An arginine projects from a helix of 2-amino-4-hydroxy-6-hydroxymethyldihydropteridine pyrophosphokinase, about one turn along from a glutamate and right beside an alanine. It belongs to a largely helical site on this enzyme of folate synthesis, and the binder facing that site is a nanobody. Every structure here is a model, and every effect on binding is predicted from those models rather than measured.

Target sequence: MSPNRSWRHAILGLGGNLGDPRRSMAEALRALDARSDCRVVAVSRLYRTPPWGKTDQDWFFNACAEVETTLDPEALLAACLDIERAMKRVRMERWGPRTIDIDLLTFGDLNRASATLTLPHPRMTERGFVLKPLADFAADLAVEGRTVIEWLGRADVTGIEVADESVEWWRAEE

Starting nanobody sequence: DVQLQASGGGSVQAGGSLRLSCVASQNLFDFYEVGWYRQVPGSQRERVALIIFDLIYYAGSVEGRFTISRDNAKNSIYLQMNNLKPEDSAVYYCRAEGSKRYWGQGTQVTVSS

The predicted pose of the binder on its target:
């Protein structure tokens, strides 16, 4: 029998700009969801931003996800880092370089400040590329005295556009 | 299309062992996820053991008893199942996932008490 453990909620930010970021971000979410101690419960639409001034350089892609977990915040961060590292190892050997960044943005209403982890994430209230996807499922979440939608109204969202209107972009196709 | 052929099921007494095999028709390097799921009638398929990238995950109910492995030269994945229990009785499916999801045909495992 599984213990009646308290599942806690965390918000993750995902980003990438090399190779196939949509696929890399989807695979990372599926890897998190495959864990026995995590499940993905909400995912934003997929967004993209030109790198600067709408050049021909690689676009940045961003999304946010809510996970439920029985891990503590440091263990969840470690799980995310393990996925980043495993993806780099496998992709470097077979598929060329890939980068994906997974940020832990919030863990419930916990405040944490350590050498390796600050919660809420110190820059999430400033970043349009975090706030805009986050508002897809967590517009009313309060962070540092304002809701996500209030912070979004203050942030620079210039150039951020929807890359996939679906919230199911991360799931495998049949 | 990719085809997956699962084999190795059968009947065994509790405490016994079985080894499942799954052979892919194409190179397993194309798949970020490979692994085993199982299903009892009337229930959803549940994850049993997965290799995602090079990370290995087990369902809590099988950890310590089951071992997943992969042989890339033979395009095969395996599930060594030790100390089997009646609760492990199910149809076992291999799966490979890349841009698309592919399922093998199931193989029945029956563990008698």
């Amino acid at each position: 029998m599984s213990p009646n453990r308290s599942w806690r909620h965390a918000i993750l930010g995902l980003g990438g700009n090399l190779g196939d970021p949509r696929r890399s971000m989807a695979e990372a979410l599926r890897a998190l969801d495959a864990r026995s101690d995590c499940r993905v419960v909400a995912v934003s639409r997929l967004y993209r931003t030109p790198p600067w001034g709408k050049t021909d350089q690689d676009w940045f892609f961003n999304a946010c996800a809510e996970v439920e977990t029985t891990l503590d915040p440091e263990a969840l961060l470690a799980a995310c880092l393990d996925i980043e590292r495993a993806m780099k190892r496998v992709r470097m050997e077979r598929w060329g370089p890939r980068t994906i960044d997974i940020d832990l943005l919030t863990f419930g209403d916990l405040n944490r400040a350590s050498a390796t982890l600050t919660l809420p994430h110190p820059r999430m209230t400033e970043r349009g590329f975090v706030l805009k996807p986050l508002a897809d499922f967590a517009a009313d979440l309060a962070v540092e005295g304002r809701t996500v939608i209030e912070w979004l109204g203050r942030a620079d969202v210039t150039g951020i556009e929807v890359a996939d209107e679906s919230v199911e972009w991360w799931r495998a196709e049949e | 299309d990719v085809q997956l052929q699962a084999s190795g099921g059968g009947s065994v007494q509790a405490g016994g062992s079985l080894r499942l095999s799954c052979v892919a028709s194409q190179n397993l390097f194309d798949f970020y996820e490979v692994g085993w799921y199982r299903q009892v009638p009337g229930s959803q398929r549940e994850r049993v053991a997965l290799i995602i990238f090079d990370l290995i995950y087990y369902a809590g109910s099988v950890e310590g008893r089951f071992t997943i492995s992969r042989d890339n030269a033979k395009n095969s994945i395996y599930l060594q199942m030790n100390n089997l229990k009646p609760e492990d009785s199910a149809v076992y499916y291999c799966r490979a996932e890349g841009s698309k999801r592919y399922w093998g045909q199931g193989t029945q495992v029956t563990v008698s008490s």

Residues are numbered sequentially along each chain, with no antibody numbering scheme. The arginine is the target's R30, and in the starting model it meets the nanobody's Y32 from CDR1 and E97 from CDR3. CDR2 lies across the target's A31, R35 and the helical stretch from I83 to V90. All mutations are in the nanobody, and each mutant is compared with the parent sequence, meaning the best design so far.

## D54E

The D54E mutant's engagement with the target likely fades, according to the prediction. In the parent, D54 of CDR2 forms a salt bridge with the target's R89 and rests against V90. Glutamate keeps the bridge and lies along R89, but leaves V90, while the binder's R101 gains packing against the target's E174. Since the charge is unchanged, the extra methylene probably makes for a poorer fit.

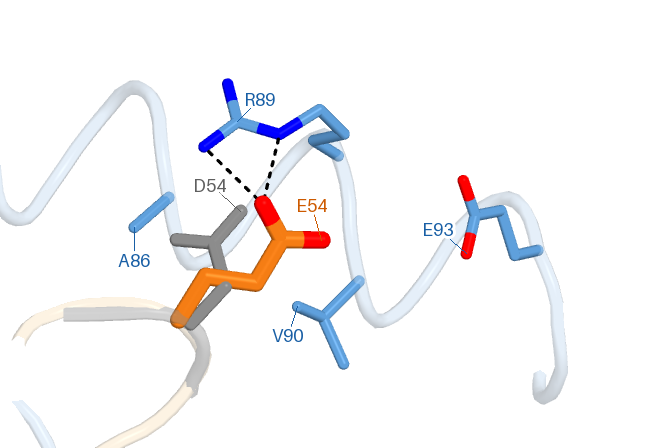
D54E near the target's A86, R89 and V90, with the old side chain in gray, the new one in orange and target residues in blue. The close-ups each come from a single predicted structure, whose polar contacts are dashed; a bond that most other predictions lack is treated as absent in the text.

## I52L

If I52L is made, the binder is predicted to bind much worse. I52 of CDR2 sits against the target's A31, and with leucine the model finds no reliable placement for the binder. The two side chains are isomers, but isoleucine branches closer to the backbone. Packing against something as small as alanine may depend on that shape.

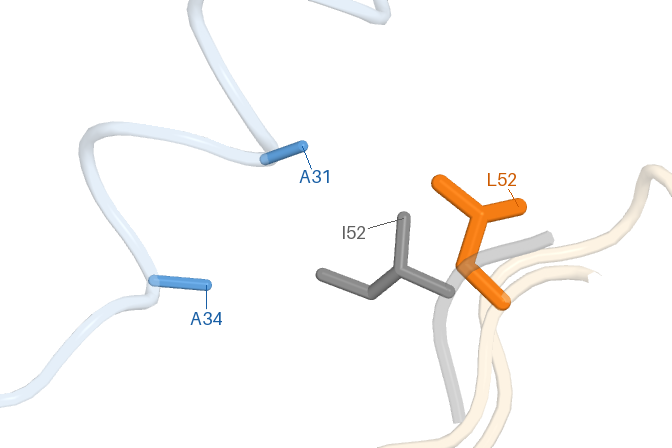
I52L, overlaid on the parent's pose, with the target's A31 and A34.

## L55N

Set against the parent sequence, L55N is far inferior in predicted binding. L55 of CDR2 covers the target's I83 and A86, and the asparagine mutant has no dependable pose. Asparagine is close to leucine in size, but its amide needs hydrogen-bond partners, which these hydrocarbon side chains cannot supply. That mismatch is a plausible cause.

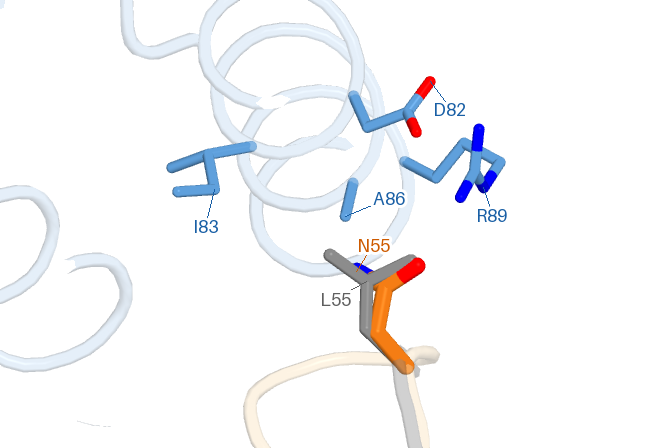
L55N, superposed on the parent's pose, beside the target's D82, I83, A86 and R89.

## Y32R

Y32R seems to hurt predicted binding. The parent's Y32 lies against the target's E27 and R30 and hydrogen-bonds to R30. Arginine forms a salt bridge with E27 and reaches the target's R23 and W95, but brings its positive charge close to R23 and R91.

Elsewhere, the binder's D30 pairs with the target's R94, its Y57 meets A31 and its R101 meets E174, yet its E97 loses the salt bridge to R30. Repulsion and that lost bridge probably outweigh the gains, which shows why a new charge must be judged against all its neighbors.

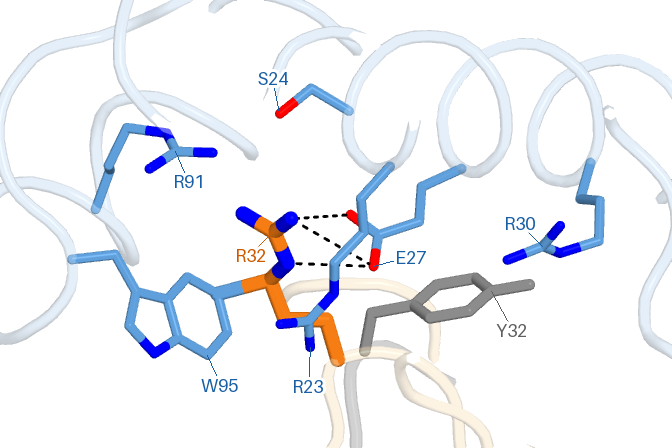
Y32R among the target's R23, E27, R30, R91 and W95.

## L55Y

The L55Y mutant's modelled engagement with the target falls sharply. Where leucine fits against the target's I83 and A86, tyrosine leaves the complex without a trustworthy arrangement. Its ring offers plenty of nonpolar surface, but is flat, longer and tipped with a hydroxyl. Together with L55N, this suggests a need for a compact aliphatic side chain.

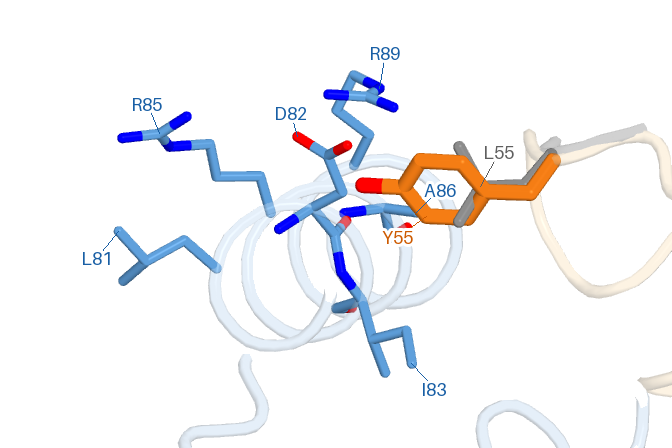
L55Y, placed on the parent's pose, near the target's D82, I83, A86 and R89.

## Y57Q

With Y57Q, the binder is expected to bind far worse. Y57 of CDR2 leans on the target's R35, and the glutamine mutant cannot be positioned with confidence. An aromatic ring gives arginine a broad surface to lie against, whereas glutamine is narrow and flexible. Losing that surface may be the problem, though there are no new contacts to inspect.

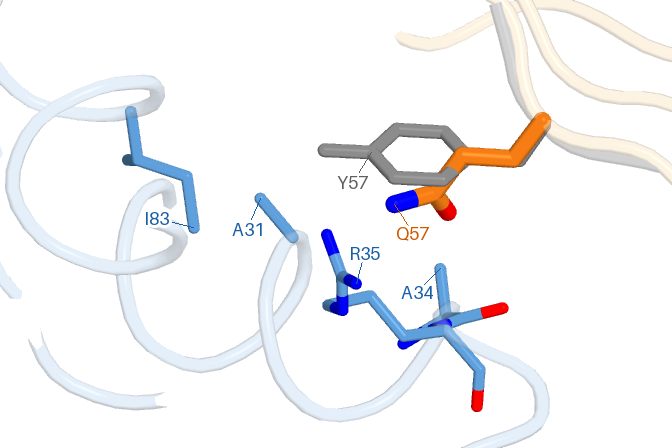
Y57Q, overlaid on the parent's pose, with the target's A31, A34, R35 and I83.

## Y32F and S99D

Compared with the parent sequence, the mutant carrying Y32F and S99D is superior in predicted binding. F32 keeps the packing against the target's E27 and R30, giving up the hydrogen bond to R30. In CDR3, S99 only grazes the target's R23 and E173, whereas D99 forms a salt bridge with R23 and a backbone-to-backbone hydrogen bond with E173.

Nearby, the binder's G98 gains a backbone hydrogen bond to R30 and its K100 settles against E173, while its R101 leaves A172. Better anchoring of CDR3 is a reasonable explanation, but neither mutation is tested alone, so neither can take the credit. Both enter the parent sequence.

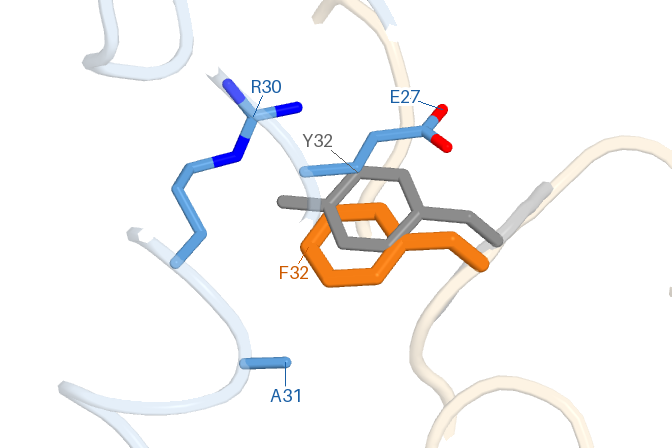
Y32F beside the target's E27, R30 and A31.

## F32Y and L50E

Together, F32Y and L50E appear very damaging to predicted binding. The restored tyrosine still lies against the target's E27 and R30, regains its hydrogen bond and also touches W95. Position 50 in CDR2 only brushes the target's A34, whether leucine or glutamate.

The binder's F53 and R101 gain contact with V90 and E174 respectively, but its L55 leaves D82, which it touches in the current parent. The hydrogen bonds from G98 to the target's R30 and from D99 to E173 also disappear. An unpartnered charge at position 50 could unsettle the interface, but its effect cannot be separated from the tyrosine's.

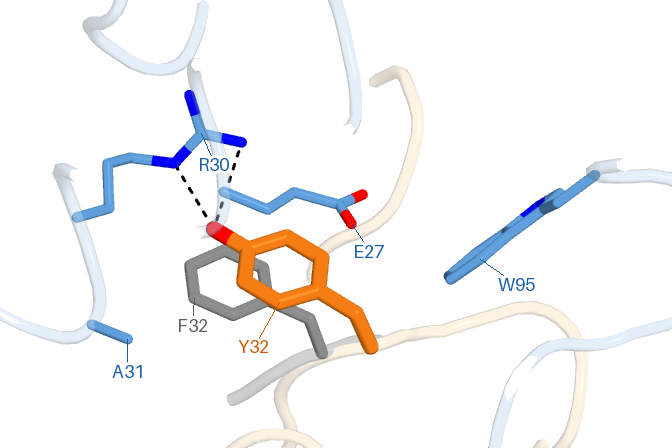
F32Y with the target's E27, R30, A31 and W95.

## F31V and F53H

With F31V and F53H, predicted engagement with the target weakens greatly. The binder's position 31, in CDR1, has no lasting target contact before or after. F53 of CDR2 spans the target's E27, A86 and M87; histidine keeps M87 and hydrogen-bonds to E27, but loses A86. A smaller, more polar ring may cover this surface poorly, although F31V could also contribute by altering its loop.

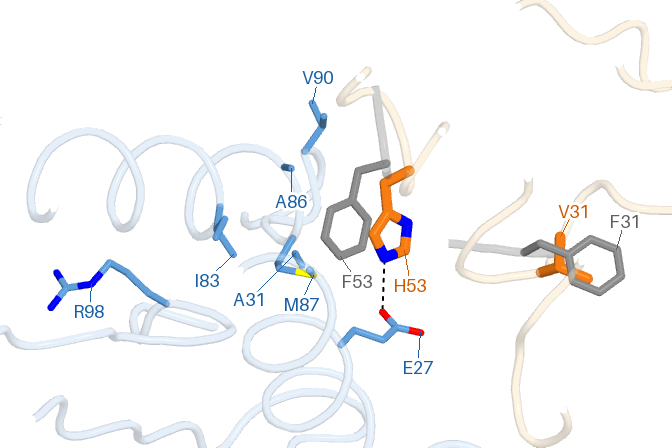
F53H and F31V, shown with the target's E27, A31, I83, A86, M87 and V90.

## F53P

If F53P is made, binding is predicted to be much worse. The ring that reaches the target's E27, A86 and M87 is gone, and no convincing pose emerges. Proline both removes surface and restricts the backbone, and either could matter. This mutation comes alone, so it is clearer evidence than the histidine mutant that position 53 is sensitive.

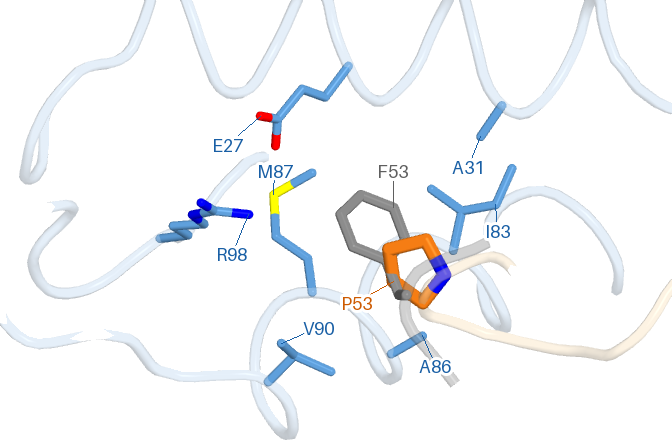
F53P, superposed on the parent's pose, near the target's E27, A86, M87 and V90.

## G98W

Measured against the parent sequence in the model only, G98W is inferior in binding. G98 in CDR3 hydrogen-bonds through its backbone to the target's R30. Tryptophan instead lies against R23, and the neighboring D99 loses its salt bridge to that arginine. The binder's D30 and F53 gain contact with the target's W95 and V90 respectively, while its L55 leaves D82. The bulky ring seems to displace polar interactions worth more than its packing.

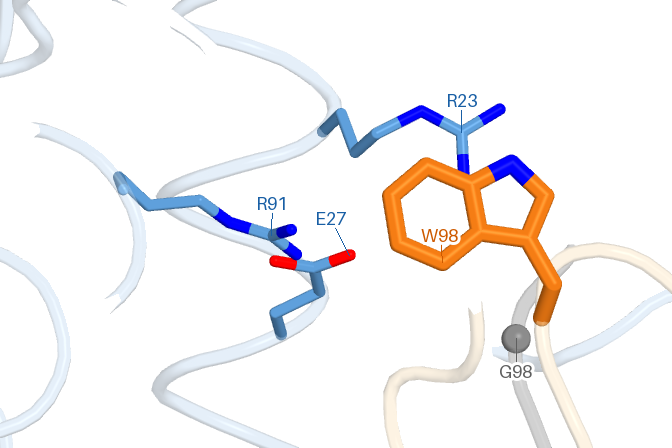
G98W near the target's R23, E27 and R91.

## L55Y on the current parent

Here L55Y seems to hurt predicted binding severely. This time there is a pose to read: leucine touches the target's D82, I83 and A86, whereas tyrosine retains only I83. The larger side chain makes less contact, supporting the idea that this spot selects for leucine's shape.

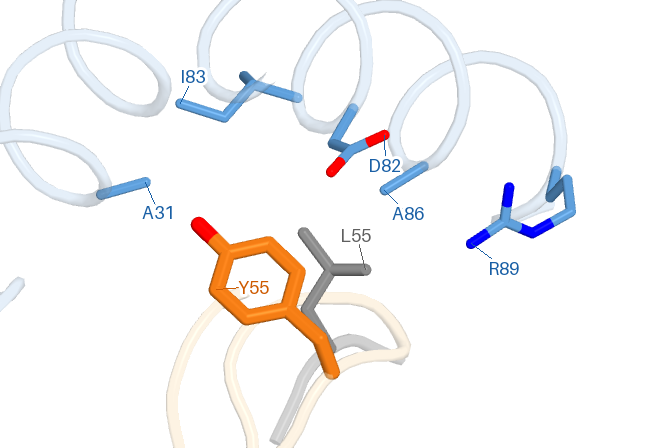
L55Y with the target's A31, D82, I83, A86 and R89.

## D54E on the current parent

The D54E mutant's computed engagement with the target again declines. Aspartate pairs with the target's R89 and touches V90, but glutamate now holds no consistent contact. The salt bridge survives in one background and not the other, while V90 is lost in both, so the shorter acid appears the better fit.

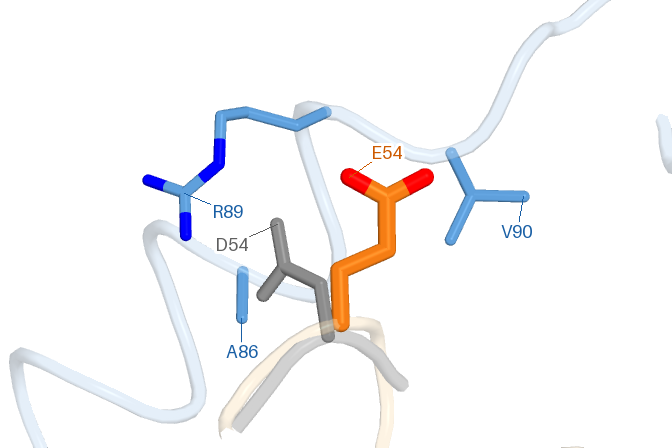
D54E beside the target's A86, R89 and V90.

## F29I

Given F29I, the binder is expected to bind better. F29 of CDR1 touches the target's R94 in the starting model, but has no persistent contact in the current parent, and neither does isoleucine. The only gain is distant: the binder's E97 now packs against the target's R30. The contacts do not really explain the result, though a subtle change in loop shape is possible. F29I is carried forward.

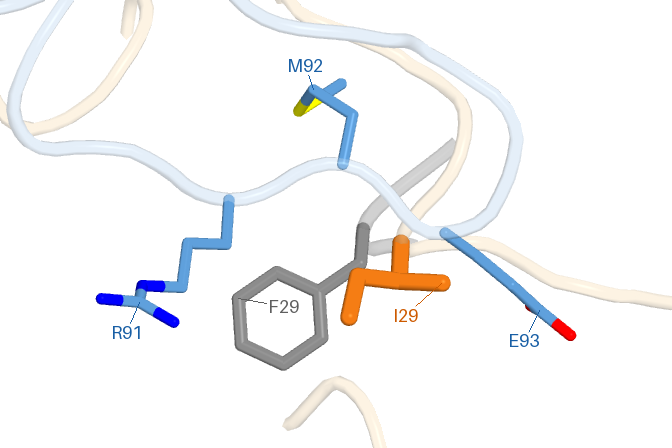
F29I near the target's R91, M92 and E93.

## E97L

Next to the parent sequence, E97L is far inferior in predicted binding. E97 of CDR3 both lies against the target's R30 and forms a salt bridge with it; leucine does neither and touches A172 instead. The binder's G98 loses its bond to R30, its K100 leaves E173 and its L55 leaves D82. A new salt bridge from the binder's R101 to E174 does not make up for this, suggesting that the E97 bridge helps hold the surrounding contacts in place.

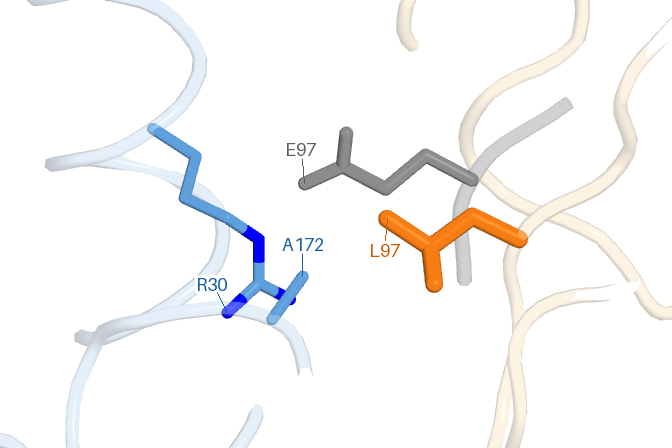
E97L with the target's R30 and A172.

## E33I

E33I seems to help predicted binding. The binder's E33, in CDR1, only skims the target's A34, and isoleucine lightly touches both A34 and R30. Elsewhere, the binder's Y57 gains a hydrogen bond to R35 and its K100 meets E174. Removing an unpartnered charge from the edge of the interface may let neighbors settle, but such faint direct contacts leave the cause uncertain. E33I is kept.

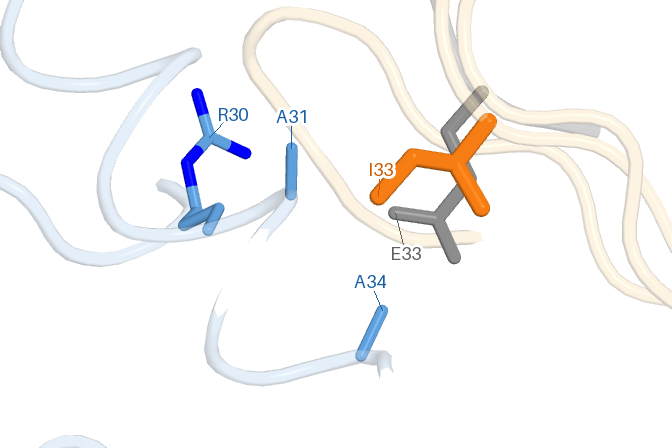
E33I beside the target's R30, A31 and A34.

## What the target wants from a binder

The best design carries F29I, Y32F, E33I and S99D. It has a confidently modelled interface and is predicted to bind far better than the starting nanobody.

Final nanobody sequence: DVQLQASGGGSVQAGGSLRLSCVASQNLIDFFIVGWYRQVPGSQRERVALIIFDLIYYAGSVEGRFTISRDNAKNSIYLQMNNLKPEDSAVYYCRAEGDKRYWGQGTQVTVSS

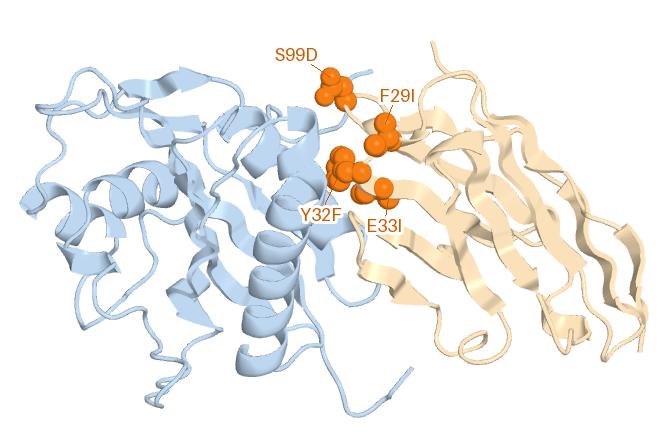
The whole final complex, with the target in pale blue, the binder in pale orange and side chains that differ from the start as orange spheres.

The predictions favor a closely fitted, mostly nonpolar CDR2: isoleucine at 52 against the target's A31, phenylalanine at 53 over A86, M87 and V90, and leucine at 55 on D82, I83 and A86. Tyrosine at 57 suits the target's R35.

Around that patch, they favor acids facing the target's arginines: the binder's E97 with R30, its short D54 with R89 and its D99 with R23. The binder's D30 also pairs with R94, though it is never mutated. Glycine at 98 leaves room for a backbone bond to R30, and phenylalanine at 32 covers the target's E27 and R30, with the caveat that F32 and D99 are supported only as a pair. Isoleucines at 29 and 33 are favored for less clear reasons.

The models argue against arginine at 32, bulk at 98, proline at 53, a polar or aromatic replacement at 55, and loss of the ring at 57 or the acid at 97. Even conservative swaps at 52 and 54 are predicted to cost binding, so this site appears to need the shape of a side chain matched as carefully as its chemistry.